The starting design is an 84-residue minibinder that lays its second and third helices across the β-strands of adenosylmethionine decarboxylase from Acidobacteriota. All structures and binding changes described here are computational predictions, not observations.

Target sequence: MVIREAPILYSVDLGECEALAALKPEDIIATFASALERAGATVVQTLSHAYPGAGLTSVLVLRESHAVLHTWPETGTVNIDIFSCSTRLKSLEAVNELSRFLGARQVSVQEIPRADGHSAGVPSQPRA

Starting design: GNPLAPPEDYRAALRRLRALARESARANGISEDEEFVRGFRDALRQQVARMAAHGVTADNLAAFERMMARVTRALMREYAKLRQ

A model of the two together, with the target as the first chain:
């Protein structure tokens, strides 16, 4: 397994997820876990919590990373963050697979660099 | 209905989770200055920002914090194994 010294955070917003309201949370989680494994991850543990009136959060602890999935059925929105130090994990392939499963009509993907600003010419912003 | 958590609750939750990340790293022999630890603490900021943008009750925020605390400890243990 090859790991990078500086991890990468992929921040993903899926909007207008047409299938979300009809899908069982466990099927969404299982689909994402399978997509991550096909993309090169090993899922070590899954933790999930349903929020009364606010959807679901599931965190998949990977051998070298973690992925967080939030579902907001009332707005048709799904958020995915993948924090990875693995050079072999094809994070965006896993995201694309889940996006298709959810029927997402809007997809936003951002790669968020380290907070200290070493990796980009874009001005750093203070964060809490 | 339950009222939404106020802005200060999100800031406090983030401060506690970021502190836990440093403590968990140290407990596993990981320097808190490693890019992994610094990056994870930034990922926590993103996660709390998502909760704040959505707006959740205080109880739901507390449940989220408890789950992320478990995640933080588990992730530091897994990373320590990779470093061996």

On helix 2, the binder's Gln46, Gln47 and Arg50 form a polar network with the target's Ser11, Asp13, His70 and Asp81, while Phe36 and Phe40 gather around target Phe83. Helix 3 contributes mostly nonpolar contacts, reaching target residues such as Leu47, Thr57 and Val59. Each mutant is compared with the working design, the best variant so far, beginning with this one.

Problem: What does Q47F, on helix 2, do to binding?

Solution: The mutant is predicted to bind far worse and is set aside. Binder Gln47 rests on target Val68 and hydrogen bonds to His70 and Asp81. With phenylalanine, the binder cannot be placed reliably, probably because a bulky ring has no way to replace those bonds.

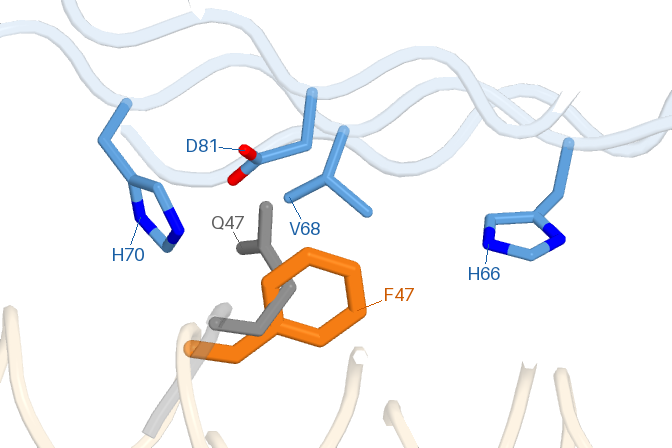
Q47F, with the old side chain in gray, the new one in orange, and target His66, Val68, His70 and Asp81 in blue. Here and below, any dashes link polar atoms that lie close in one sampled model; some don't hold up in repeat predictions, and the text doesn't count them.

Problem: How does H54M/R70E, with a substitution on each contacting helix, fare?

Solution: It underperforms in silico and is dropped. Binder His54 lies against target Trp72 and hydrogen bonds to Glu74, whereas methionine finds no lasting partner. Binder Arg70 leans on target Leu47, whereas glutamate only grazes His49. The binder also shifts, and either substitution could be responsible.

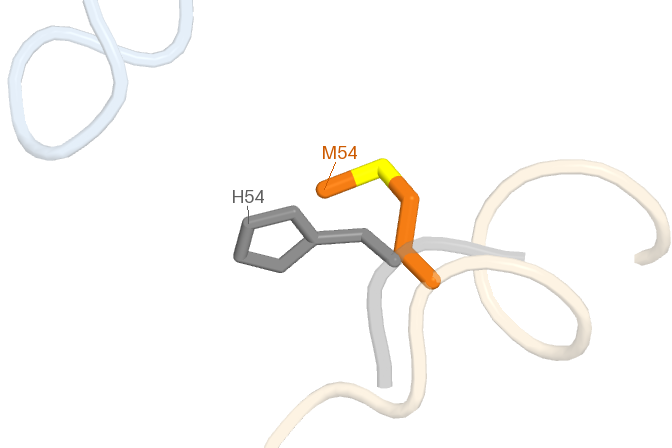
H54M, with the old binder overlaid on the new pose and no target residue near enough to draw.

Problem: What follows from Q47I?

Solution: This substitution is expected to reduce affinity sharply, so glutamine stays. No dependable binding arrangement emerges. Isoleucine is smaller than phenylalanine but equally unable to hydrogen bond to target His70 and Asp81, which suggests that lost polarity matters beyond any question of bulk.

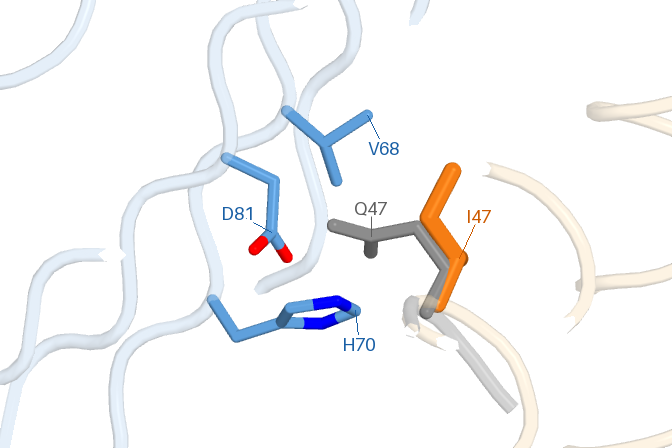
Q47I beside target Val68, His70 and Asp81.

Problem: How does L82I, near the end of helix 3, compare?

Solution: Predicted binding is about the same, and the working design keeps leucine. Binder Leu82 touches target Ile3 and Glu64; isoleucine preserves these contacts and adds Met1 and Arg63. All lie in target loops, where additional contact may be worth little.

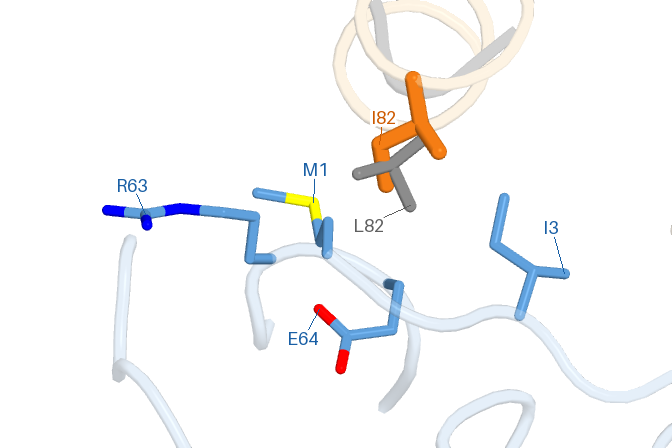
L82I among target Met1, Ile3, Arg63 and Glu64.

Problem: What is the effect of D42E/Y79E?

Solution: The pair underperforms badly in silico and is discarded. Binder Asp42 forms a salt bridge with target Arg127, while Tyr79 has no consistent target partner. The mutant has no trustworthy bound position. Lengthening the acid might upset the bridge, or a charge at position 79 might disturb the binder's own packing, but the effects cannot be separated.

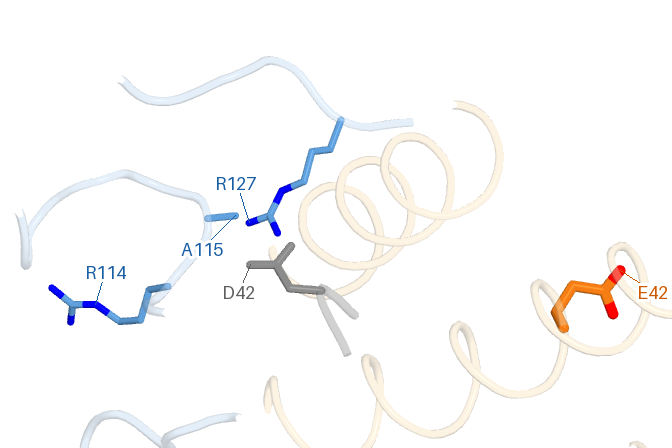
D42E, with the mutant overlaid on the earlier pose, near target Arg114, Ala115 and Arg127.

Problem: Does F64I, on helix 3, change binding?

Solution: The mutant is predicted to bind worse, so Phe64 remains. The ring lies against target His70, while isoleucine meets His49, Tyr51 and Thr57 instead. Some neighbors gain contacts, but binder Met51 loses target Trp72 and binder Glu78 loses Val44. The new contacts apparently do not make up for those surrendered.

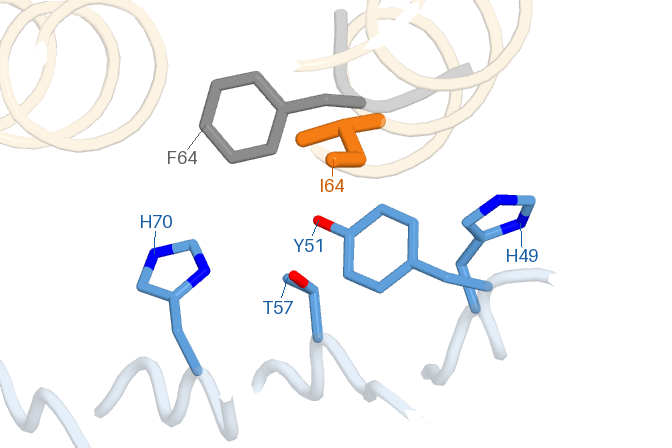
F64I with target His49, Tyr51, Thr57 and His70.

Problem: What happens with M67Q, one turn further along?

Solution: A large reduction in affinity is expected, and the substitution is not kept. Binder Met67 nestles against target Leu47, Ser48 and Thr57, but with glutamine the binder's placement becomes uncertain. The side chains are similar in size, so the likely cost is burying a polar amide on a surface that prefers nonpolar cover.

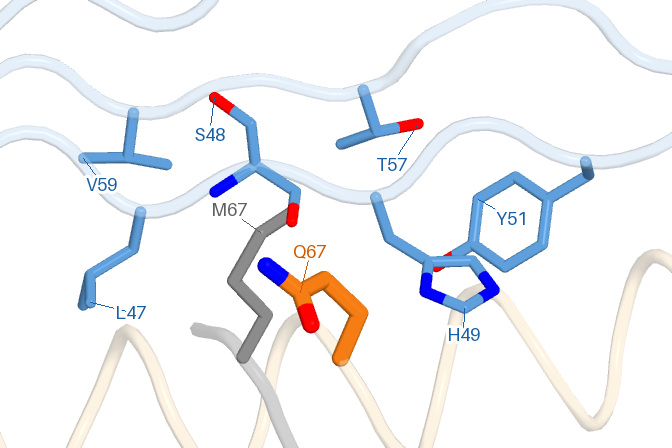
M67Q facing target Leu47, Ser48, His49, Tyr51, Thr57 and Val59.

Problem: How does F40Y, on helix 2, perform?

Solution: It outperforms the working design in silico and takes its place. Binder Tyr40 sits against target His66 and Phe83, just as phenylalanine does. The aromatic packing is preserved and a hydroxyl is added, but the contacts do not explain the gain.

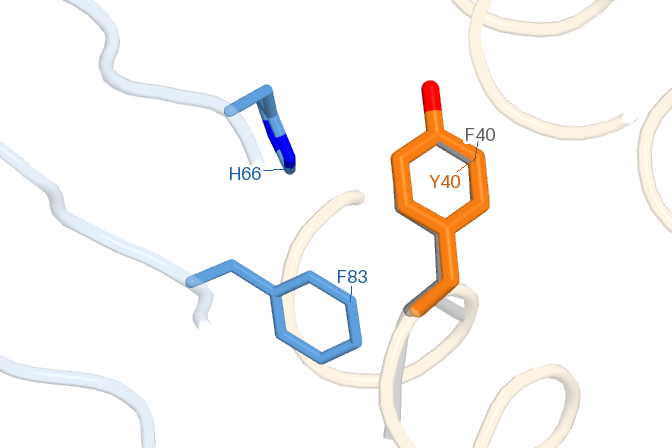
F40Y next to target His66 and Phe83.

Problem: What does D33S, in the loop before helix 2, do?

Solution: This mutant is predicted to bind much worse, so Asp33 is retained. The aspartate makes no persistent contact with the target, yet serine leaves the complex without a reliable arrangement. Interface contacts offer no explanation; perhaps Asp33 steadies the start of the helix, as aspartates often do.

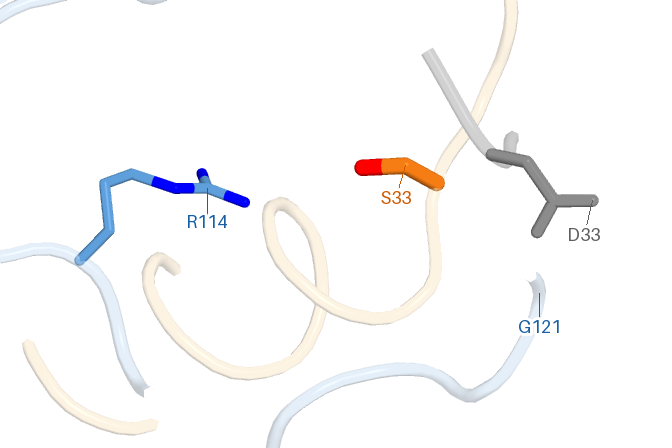
D33S, with the mutant superimposed on the earlier pose, near target Arg114 and Gly121.

Problem: What comes of changing adjacent residues with E35K/F36S?

Solution: Together they are expected to reduce affinity greatly, and neither is adopted. Binder Glu35 touches target Glu5 and forms a salt bridge with Arg114, while Phe36 covers target Phe83 and Cys85. In the mutant the binder moves, and the new side chains merely brush the region around Arg114. Charge reversal and the missing ring are both plausible causes.

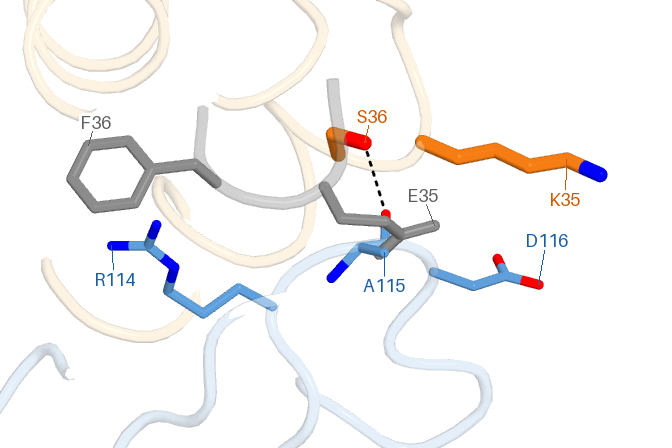
E35K/F36S, with the old binder overlaid on the new pose, beside target Arg114, Ala115 and Asp116.

Problem: Where does R41L/Q47N rank?

Solution: It underperforms by a wide margin in silico, leaving the working design unchanged. Binder Arg41 only skims target Gln125, and leucine has no regular partner. Binder Asn47 still reaches target Val68 and His70 but loses Asp81. An amide that is too short would fit the other results at position 47, although R41L may contribute.

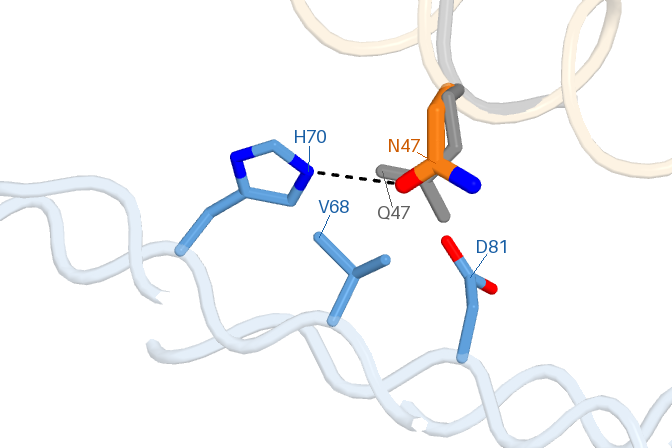
Q47N with target Val68, His70 and Asp81.

Problem: How does M67L/A74L, on helix 3, affect binding?

Solution: The pair is expected to enhance affinity, and both substitutions join the working design. Binder Leu67 keeps methionine's contacts with target Leu47, Ser48 and Thr57. Binder Leu74 settles against target Gln45 and Val61, which alanine scarcely reaches, and binder Phe64 picks up Tyr51. Fuller nonpolar packing is a reasonable explanation, though neither substitution can be credited alone.

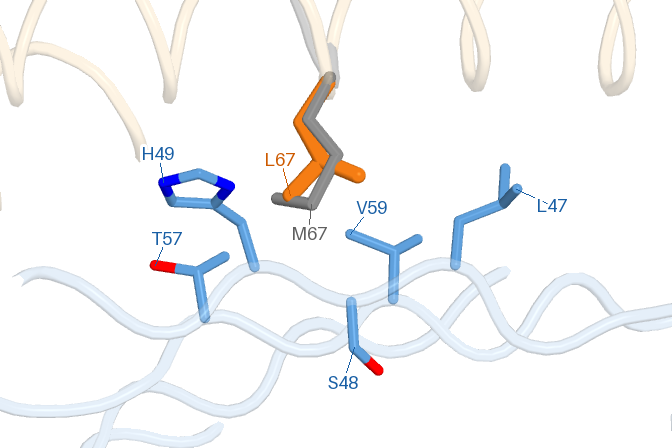
M67L against target Leu47, Ser48, His49, Thr57 and Val59.

Problem: What is the result of F64Y/Y79M?

Solution: Predicted binding is far worse, and the mutant is rejected. Binder Tyr64 retains target Thr57 and His70 but loses Tyr51, while Met79 gives up tyrosine's faint contact with target Ile3 and Cys85. The binder repositions, and its Glu35 loses the salt bridge to Arg114. The added hydroxyl may fit poorly, or Tyr79 may support the binder's shape.

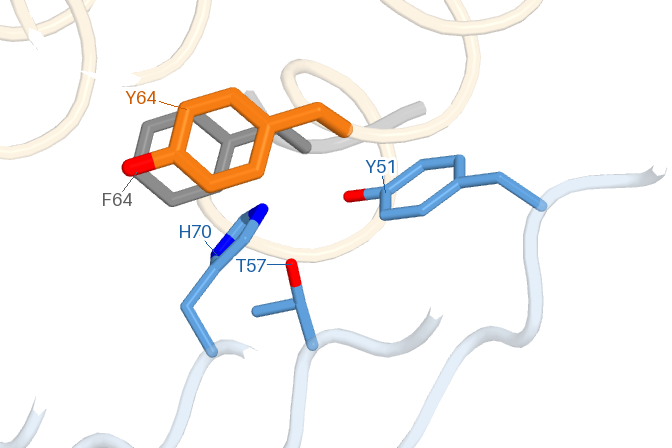
F64Y near target Tyr51, Thr57 and His70.

Problem: What difference does L75F, on helix 3, make?

Solution: It performs about equally in silico and is not carried forward. Binder Leu75 touches target His66, and phenylalanine extends to Glu64, Ser65 and Phe83 as well. Elsewhere, binder His54 trades its hydrogen bond with target Glu74 for bonds with Trp72 and Asn79. The broader footprint brings no evident advantage.

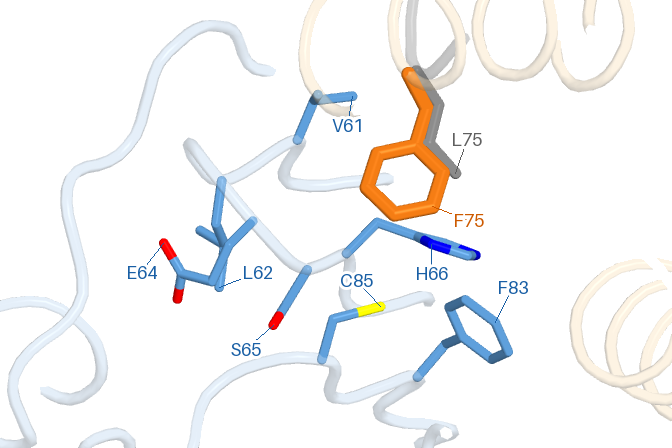
L75F amid target residues including Glu64, Ser65, His66 and Phe83.

Problem: How does E35N compare?

Solution: Affinity is expected to stay roughly level, so Glu35 remains. Asparagine keeps the contact with target Ala6 but loses Glu5 and the salt bridge to Arg114. Binder Arg38 also ceases to sit near Arg114, which may offset the loss by easing repulsion. The bridge seems dispensable here, hinting that its loss alone does not explain E35K/F36S.

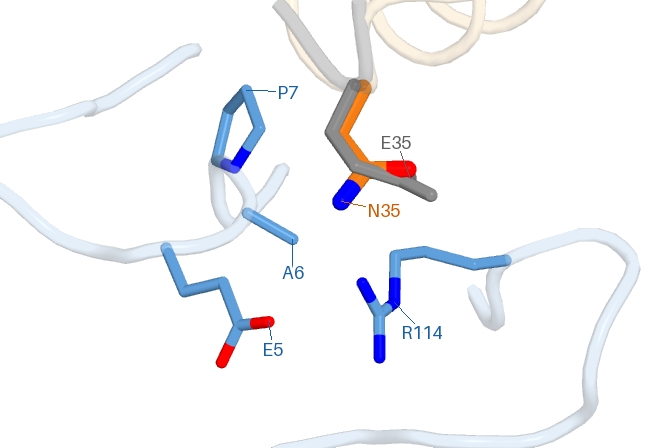
E35N alongside target Glu5, Ala6, Pro7 and Arg114.

Problem: What does L75V do?

Solution: The mutant is predicted to bind better and becomes the working design. Binder Val75 keeps target His66 and adds Ser65. Around it, binder Phe36 gains target Ser65, Tyr79 gains Cys85, and Leu74 exchanges Gln45 for Leu47, while Val71 loses Leu47 and Leu82 loses Glu64. The compact valine may let its neighbors settle more favorably than leucine or phenylalanine allows.

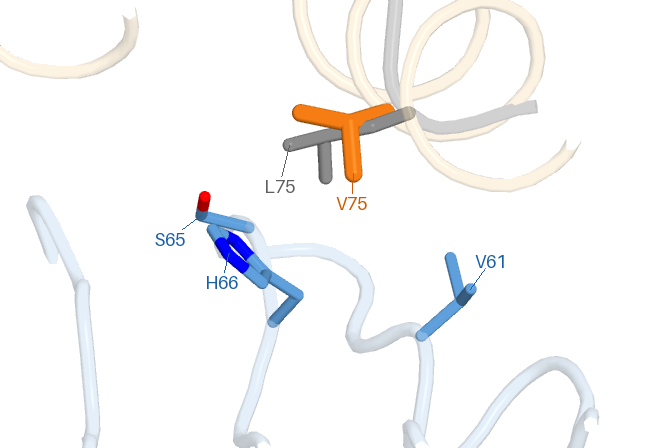
L75V with target Val61, Ser65 and His66.

The best design overall carries F40Y/M67L/A74L/L75V and is predicted to bind far better than the starting design.

Final sequence: GNPLAPPEDYRAALRRLRALARESARANGISEDEEFVRGYRDALRQQVARMAAHGVTADNLAAFERLMARVTRLVMREYAKLRQ

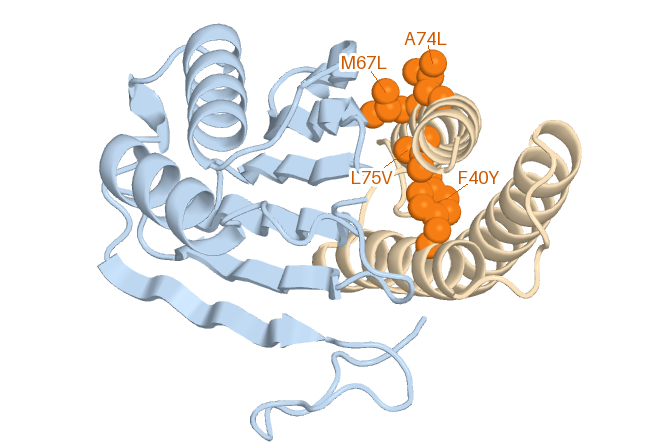
The final complex, with the target in pale blue, the binder in pale orange, and the side chains of F40Y/M67L/A74L/L75V as orange spheres.

On binder helix 2, the predictions favor a polar center flanked by rings. Position 47 calls for glutamine, which reaches both His70 and Asp81 of the target. Gln46 and Arg50, never varied here, extend that network to target Ser11 and Asp13. Binder Phe36 and Tyr40 cover the area around target Phe83, and at the other end His54 meets target Trp72 and Glu74.

On helix 3, they favor nonpolar side chains of suitable size: phenylalanine at 64 against target His70, leucines at 67 and 74 together over Leu47, Thr57 and Val61, and valine at 75 beside Ser65 and His66. There is some latitude at the edges, where the binder tolerates Asn35 or Ile82.

The predictions argue against a nonpolar residue at binder position 47, a polar amide at 67, isoleucine at 64 and serine at 33, even though Asp33 has no regular target partner. Paired substitutions also counsel caution about shortening Gln47, replacing Phe36, His54 or Tyr79, or adding positive charge near target Arg114. Against this target, matching chemistry and shape appears to matter more than touching additional residues.